# Mutational analysis of a minibinder against an iron-sulfur cluster repair di-iron protein

The target was the iron-sulfur cluster repair di-iron protein from Aquificaceae.

Target sequence, possibly a single domain: MIDKSMTVNELLRSYPQVQALLEKYYIDYCCGGHRTLEEVAKEHGFDLNEFLEEVRILITKLNKGA

Starting binder sequence: SSEREKIERIWRRFLRLNVEPLPEVLRIIEEFARYSRSDETRLVRFEKDGRIYGMNLMRDINGNLLVAWAIRDREGRLIPRGLAIRLLQ

In silico complex, binder last:
């Protein structure tokens, strides 16, 4: 379950394929991965729900392409 | 050891450098690869050739080593530049 309280590290550990999406949103997944998705959305000023939807779409594609 | 060889491949492929890896960073990666728990992360910062790098070590849910790295930009921010996955086979 992907939600706002998950950290960037936790997301990346579960779905390394999100790397490109994290880069699209300028999220520091190297040295700032301890922050929650809610925190990075606030810090970067992007819509968290839109980001989460993009993540869910990516995961759906990975499951179907398995 | 073959573990050291895998880590050196991460270094060369990951950093795309023809320079020799820093021994203390290789040791940290090797120790992490051997002894880390599945939920552990390790941040390493190092300097090479006047550039400052960040490296984040973790394991994915299958236990594979993940290595993320970043370089400092002009504003002093560490900007992610890559992710190396599963080099332990």

All structures and outcomes described here were computed, and none was measured.

(1) Per the model, binding after V19R moved upward relative to the starting design, the first baseline. Neither valine nor arginine at this helix 1 position held a steady contact with the target. Elsewhere, binder Arg81 gained packing and a salt bridge with target Glu23, so the benefit may have been indirect. This variant became the baseline.

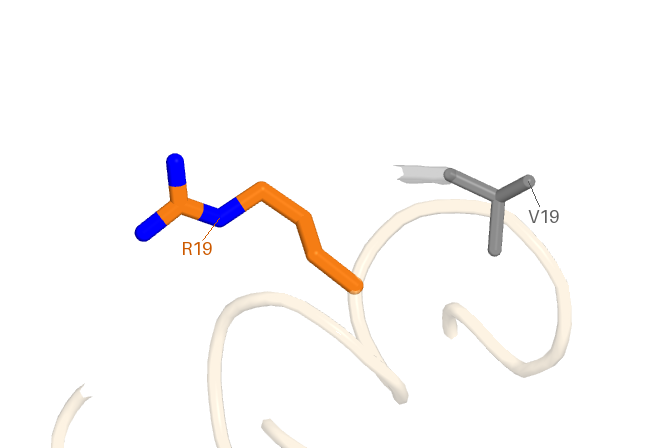
V19R, with the old binder laid onto the new pose and no target residue near enough to draw; close-ups show old side chains in gray, new ones in orange and target residues in blue. Only one of the repeated predictions is pictured each time, with dashes for its possible hydrogen bonds; only those that persist from model to model count as bonds in the text.

(2) The modeled complex suggested that D39L, R45F and M55Q together greatly loosened binding. In the baseline, binder Asp39 (loop), Arg45 (strand 1) and Met55 (strand 2) had only grazed target Arg13, Cys31 and Cys30, respectively. The variant could not be placed reliably on the target, and those marginal contacts did not explain the loss. The baseline stood.

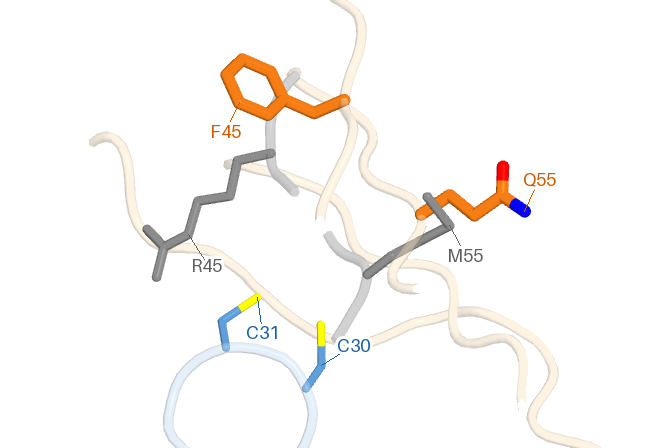
R45F and M55Q, laid onto the earlier pose beside target Cys30 and Cys31.

(3) When W69M was introduced into the baseline, predicted binding was weakened. Both side chains at this strand 3 position only brushed target Cys30. Binder Leu43, Leu83 and Ile85 gained packing, but Leu66 lost target Pro16 and Arg81 lost its packing and salt bridge with target Glu23. Removing the bulky ring may have altered how the sheet met the target. Tryptophan was retained.

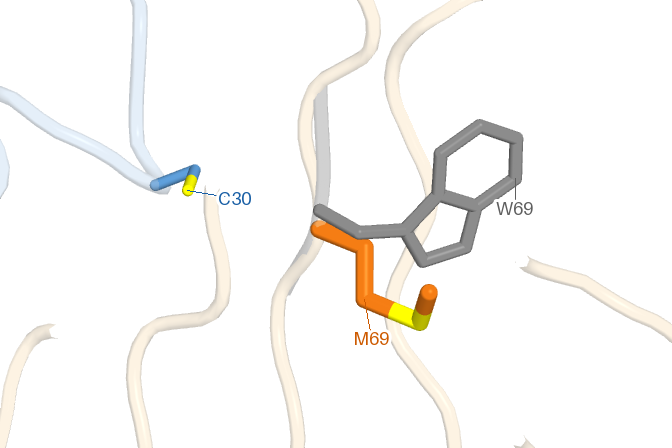
W69M beside target Cys30.

(4) Computed binding after R45P, N56Y and D60E fell far below the baseline, and the variant, lacking a dependable pose, was dropped. Binder Asn56 on strand 2 had hydrogen-bonded to target Asn9 and to the backbone of target Tyr29 and Cys30, while binder Asp60 had rested against target Arg13. Tyrosine probably could not reproduce the small amide's bonds, and proline may have disrupted strand 1, but their effects were not separated.

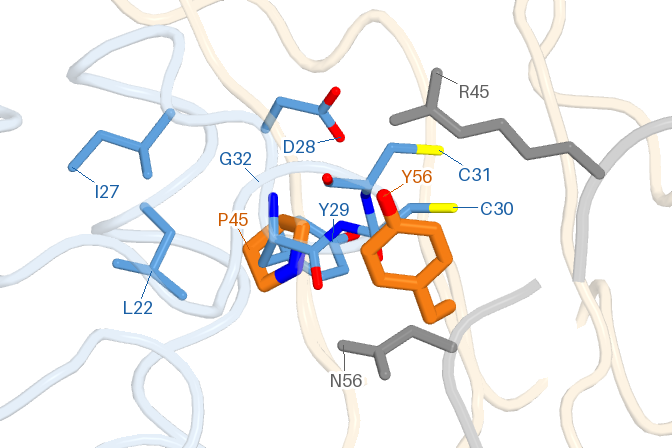
N56Y and R45P, laid onto the earlier pose near target Leu22 and Ile27 through Gly32.

(5) Modeling suggested that R45M with I61L loosened binding greatly, leaving no trustworthy pose. Binder Arg45 had scarcely reached target Cys31, and the loop residue Ile61 had formed a backbone-to-backbone hydrogen bond with target Arg13. Because leucine has the same backbone groups, the contacts gave no clear reason for the loss. Neither mutation was kept.

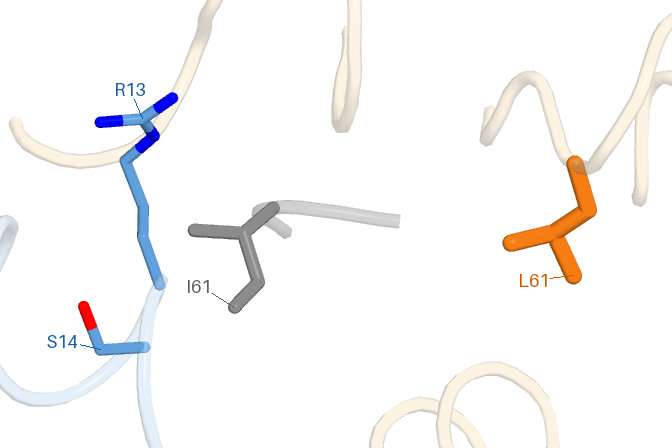
I61L, laid onto the earlier pose beside target Arg13 and Ser14.

(6) When D39L and V44P were introduced, predicted binding was greatly weakened. Binder Leu39 packed against target Arg13, which aspartate had only grazed, while position 44 made no steady contact before or after. The pose shifted, and despite new contacts elsewhere, binder Asn56 lost its hydrogen bond to target Tyr29, Leu43 left target Cys31, and Arg81 stopped packing against target Glu23. Proline lacks a backbone amide hydrogen and may have distorted strand 1. The pair was discarded.

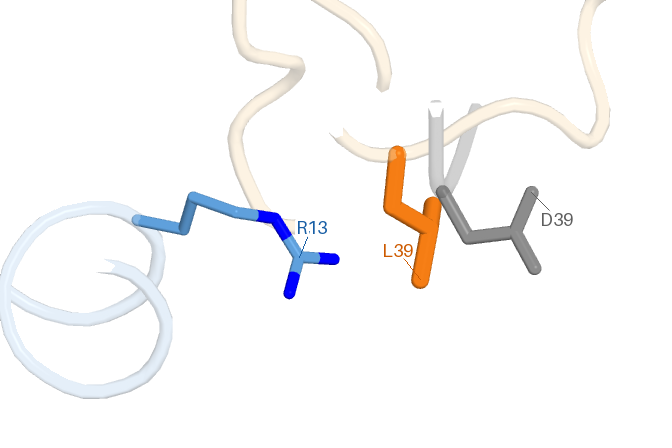
D39L, from the double variant, beside target Arg13.

(7) Per the model, binding after D39L alone moved downward from the baseline. Binder Leu39 gained packing and a backbone hydrogen bond with target Arg13, and Pro80 and Ile85 also gained packing. However, binder Ile61 lost its backbone bond to that arginine, and Ala68 and Arg81 lost packing against target Cys30 and Glu23, respectively. The gains apparently did not repay these losses, and aspartate stayed. The milder decline implied that V44P had added to the damage in variant 6.

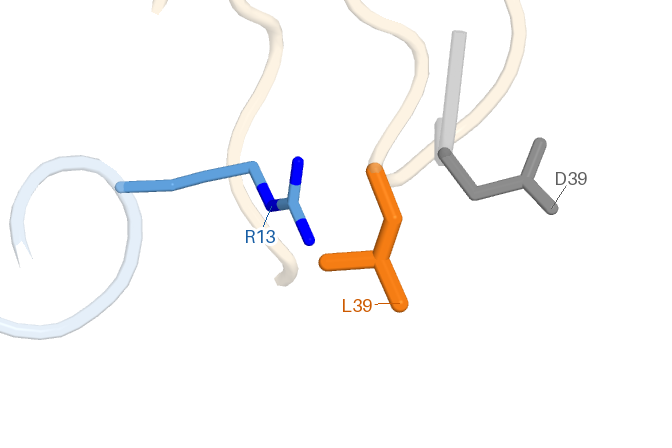
D39L as a single mutation, beside target Arg13.

(8) The modeled complex suggested that P21A, R42Q and P80E together greatly tightened binding. None of these positions, in helix 1, strand 1 and strand 4, touched the target steadily before or after. Binder Arg81 gained packing against target Tyr29, and Ile85 against target Pro16, while binder Asp60, Leu66 and Ala68 lost some packing. Replacing prolines may have regularized the helix and strand, although no single mutation could be credited. All three entered the baseline.

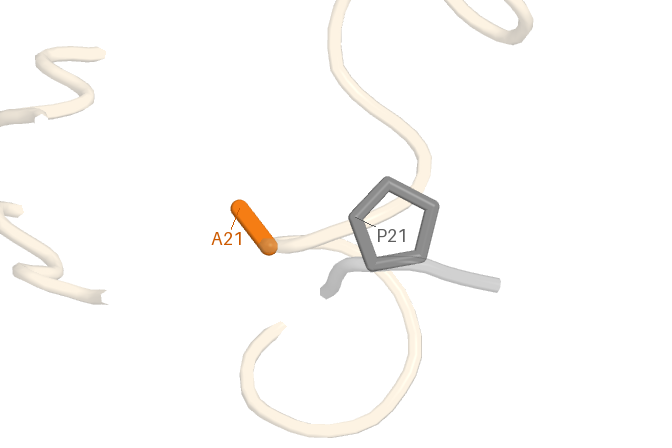
P21A, with the old binder laid onto the new pose and no target residue close enough to draw.

(9) When M58F, L66S and R81K were introduced, predicted binding was greatly weakened, and no reliable pose emerged. Binder Met58 (strand 2) had lain against target Asn9 and Arg13, Leu66 (strand 3) against target Leu12 and Arg13, and Arg81 (strand 4) against target Glu23 and Tyr29. A rigid ring, a small polar group or a shorter cation could each have spoiled the fit. The baseline was unchanged.

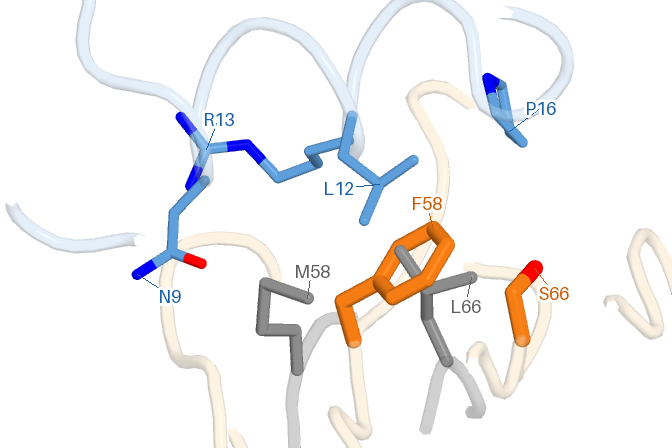
M58F and L66S near target Asn9, Leu12, Arg13 and Pro16.

(10) Computed binding after R81K alone moved downward. Lysine still packed against target Glu23 but lost arginine's salt bridge to it and the contact with target Tyr29; binder Leu43 also left target Cys31. Positive charge alone therefore seemed insufficient, perhaps because arginine's reach and flat guanidinium group let it engage both the carboxylate and the ring. Arginine was retained.

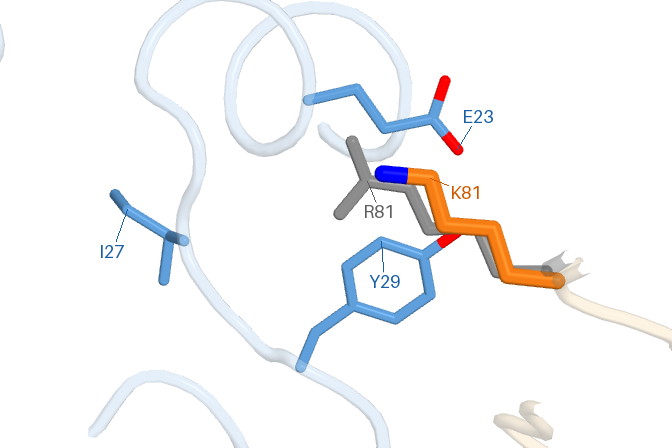
R81K near target Glu23, Ile27 and Tyr29.

(11) Modeling suggested that L83R greatly loosened binding versus the baseline. Binder Leu83 on strand 4 had nestled among target Leu12, Pro16 and Gln19, whereas the variant could not be positioned with confidence. A long, charged side chain was probably hard to accommodate on this largely nonpolar patch, and the mutation was rejected.

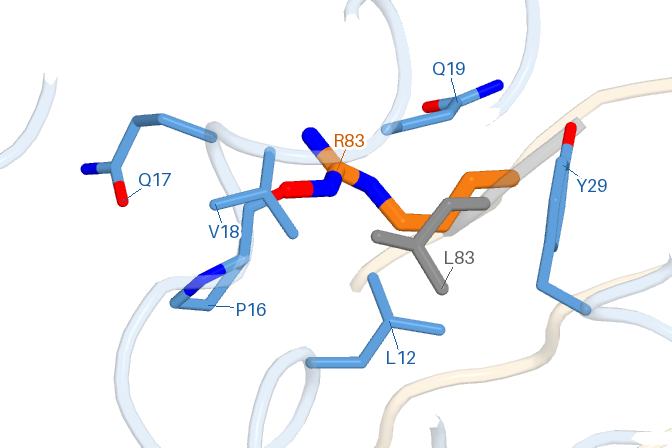
L83R near target residues including Leu12, Pro16, Gln19 and Tyr29.

(12) When R9E was introduced, predicted binding was left essentially unchanged. This binder position in helix 1 had no steady target contact with either side chain, which probably explained its tolerance of a charge reversal. The mutation was not carried forward.

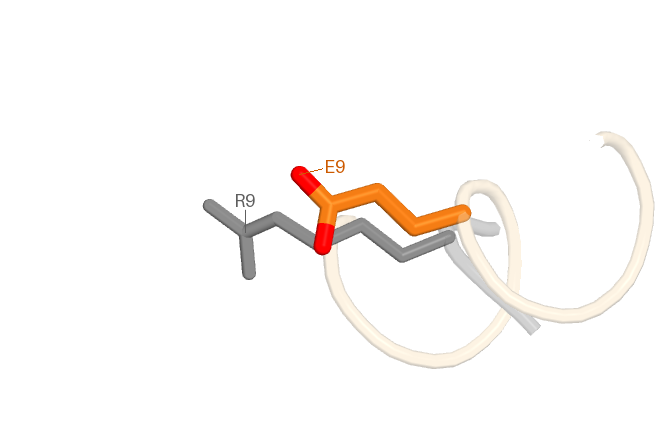
R9E, with no target residue close enough to draw.

(13) Per the model, binding after R45F and L83V moved upward. Binder Phe45 packed against target Cys31, where arginine had held no steady contact, pairing an aromatic ring with a polarizable sulfur-containing side chain. Binder Val83 kept target Gln19 but exchanged target Leu12 and Pro16 for Tyr29. Its neighbor Gly82 gained a backbone hydrogen bond to that tyrosine, perhaps because the smaller, strand-favoring valine allowed a closer approach. Binder Ile61 and Leu66 also gained packing against target Ser14 and Pro16, respectively. Both mutations entered the baseline, their separate contributions unresolved.

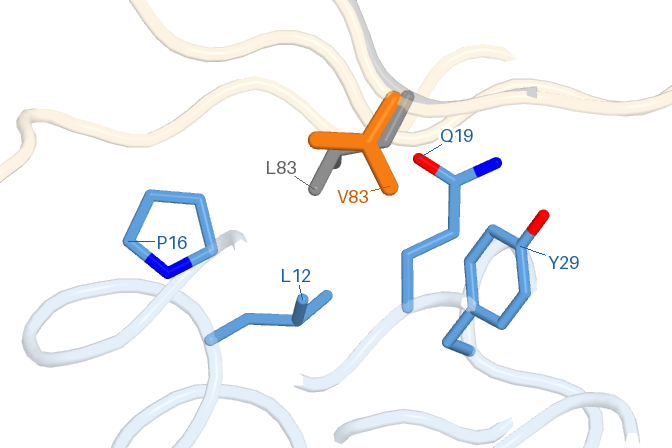
L83V near target Leu12, Pro16, Gln19 and Tyr29.

(14) The modeled complex suggested that G54T, A70Y and R81Y greatly loosened binding. Binder Thr54 (strand 2) pressed against target Cys30, which glycine had only skimmed, and Tyr70 (strand 3) extended alanine's contact with that cysteine to target Asp28 and Tyr29, hydrogen-bonding to the aspartate. However, binder Arg72 lost its salt bridge to target Asp28, and Tyr81 kept only packing against target Glu23. The added bulk apparently could not replace the lost charge pairs, and the set was discarded.

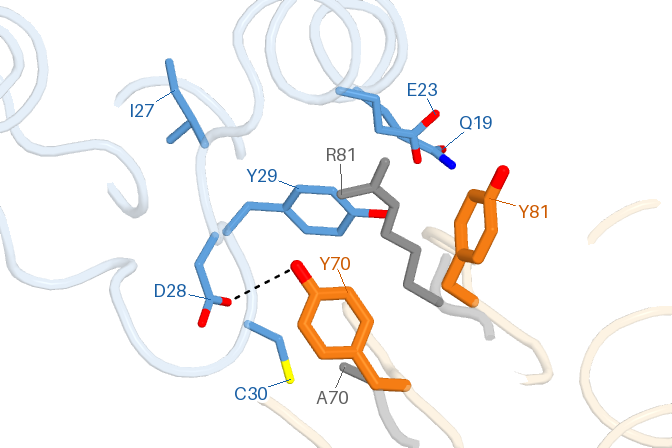
A70Y and R81Y near target Gln19, Glu23 and Ile27 through Cys30.

(15) When I85N was introduced, predicted binding was greatly weakened. Binder Ile85 on strand 4 had packed against target Pro16, which asparagine hardly reached. A polar amide was presumably a poor partner for the nonpolar proline ring, and asparagine also favors strands less. Isoleucine stayed.

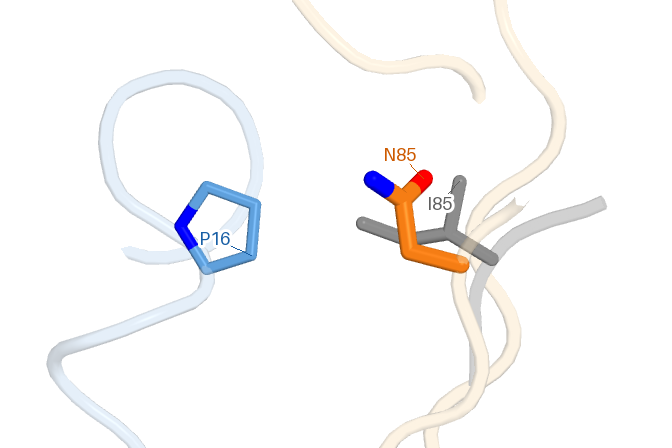
I85N beside target Pro16.

(16) Computed binding after T41V, F45E and I85M dropped far below the baseline. Binder loop position 41 remained in glancing contact with target Asn9, and Met85 preserved the packing against target Pro16. Binder Glu45, however, lost phenylalanine's contact with target Cys31, and Ile61 lost target Ser14. Replacing the ring with a charge was a plausible cause, although the more flexible methionine could also have contributed. None was kept.

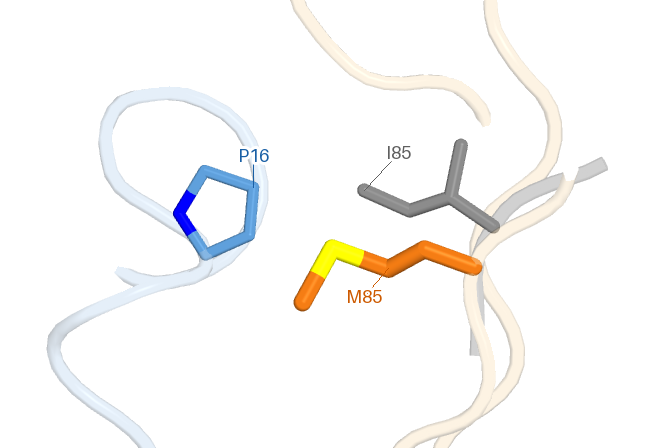
I85M beside target Pro16.

(17) Modeling suggested that R81L greatly loosened binding. Leucine retained packing against target Tyr29 but lost both packing and the salt bridge with target Glu23, and a contact gained between binder Ala68 and target Cys30 did not compensate. Together with the lysine and tyrosine variants, this implied that the position needed to engage both target Glu23 and Tyr29, as only arginine had done. The baseline stood.

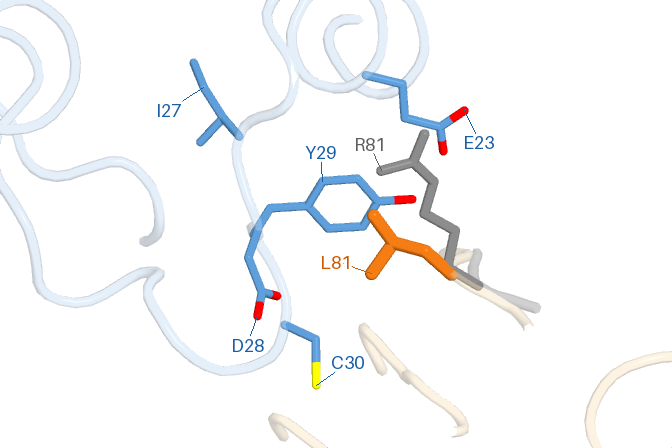
R81L near target Glu23 and Ile27 through Cys30.

(18) When Y35N, I61L and V83L were introduced, predicted binding was weakened. Binder position 35 in helix 1 had no steady contact either way, and Leu61 reproduced isoleucine's contacts. Binder Leu83 returned to target Leu12 and Pro16 at the expense of target Tyr29. Although binder Ala68 gained target Cys30, Gly82 lost its hydrogen bond and Ile85 lost target Pro16. This fitted a preference for valine at position 83 without isolating it, and the variant was not adopted.

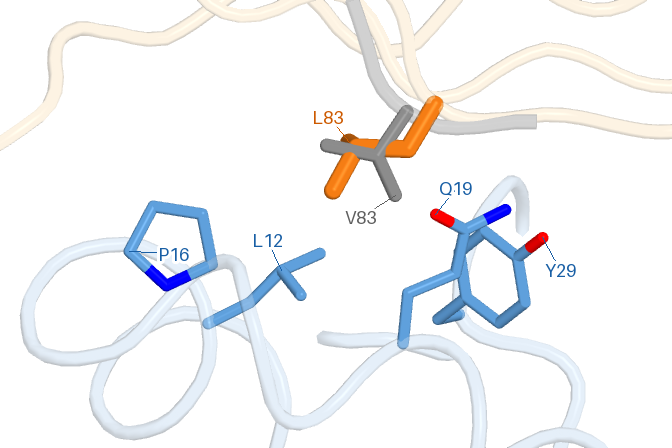
V83L near target Leu12, Pro16, Gln19 and Tyr29.

The best design was variant 13, carrying V19R, P21A, R42Q, R45F, P80E and L83V. Its interface was modeled with confidence, and it was predicted to bind far better than the starting design.

Final binder sequence: SSEREKIERIWRRFLRLNREALPEVLRIIEEFARYSRSDETQLVFFEKDGRIYGMNLMRDINGNLLVAWAIRDREGRLIERGVAIRLLQ

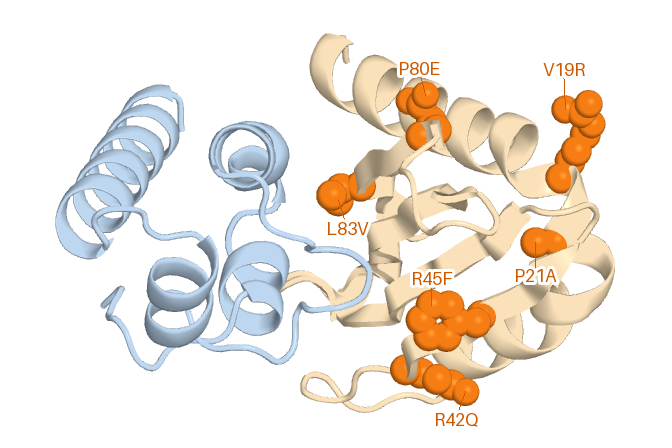
The whole final complex, with the target in pale blue, the binder in pale orange and side chains that differ from the start as orange spheres.

Overall, the predictions favored a binder sheet laid against the target loop from Asp28 to Cys31 and the nearby helical residues. The clearest preferences were for arginine at binder position 81, spanning target Glu23 and Tyr29, and for nonpolar side chains further along strand 4: Val83 against target Gln19 and Tyr29, and Ile85 against target Pro16. Binder Leu43 and Phe45 covered target Cys31, Leu66 met target Pro16, and the small Ala68 and Ala70 lay against target Tyr29 and Cys30. Polar anchoring came from binder Asn56, the salt bridge from Arg72 to target Asp28, and backbone bonds from Ser38 and Ile61 to target Arg13 and from Gly82 to target Tyr29, although none of these positions was tested alone. Changes away from the interface also helped, including a set that removed prolines. The predictions disfavored replacing binder Arg81, placing arginine at 83 or asparagine at 85, and making W69M or D39L. Less certainly, because they were tried only in combinations, they also disfavored prolines in strand 1, glutamate at 45 and bulky rings at 56 or 70.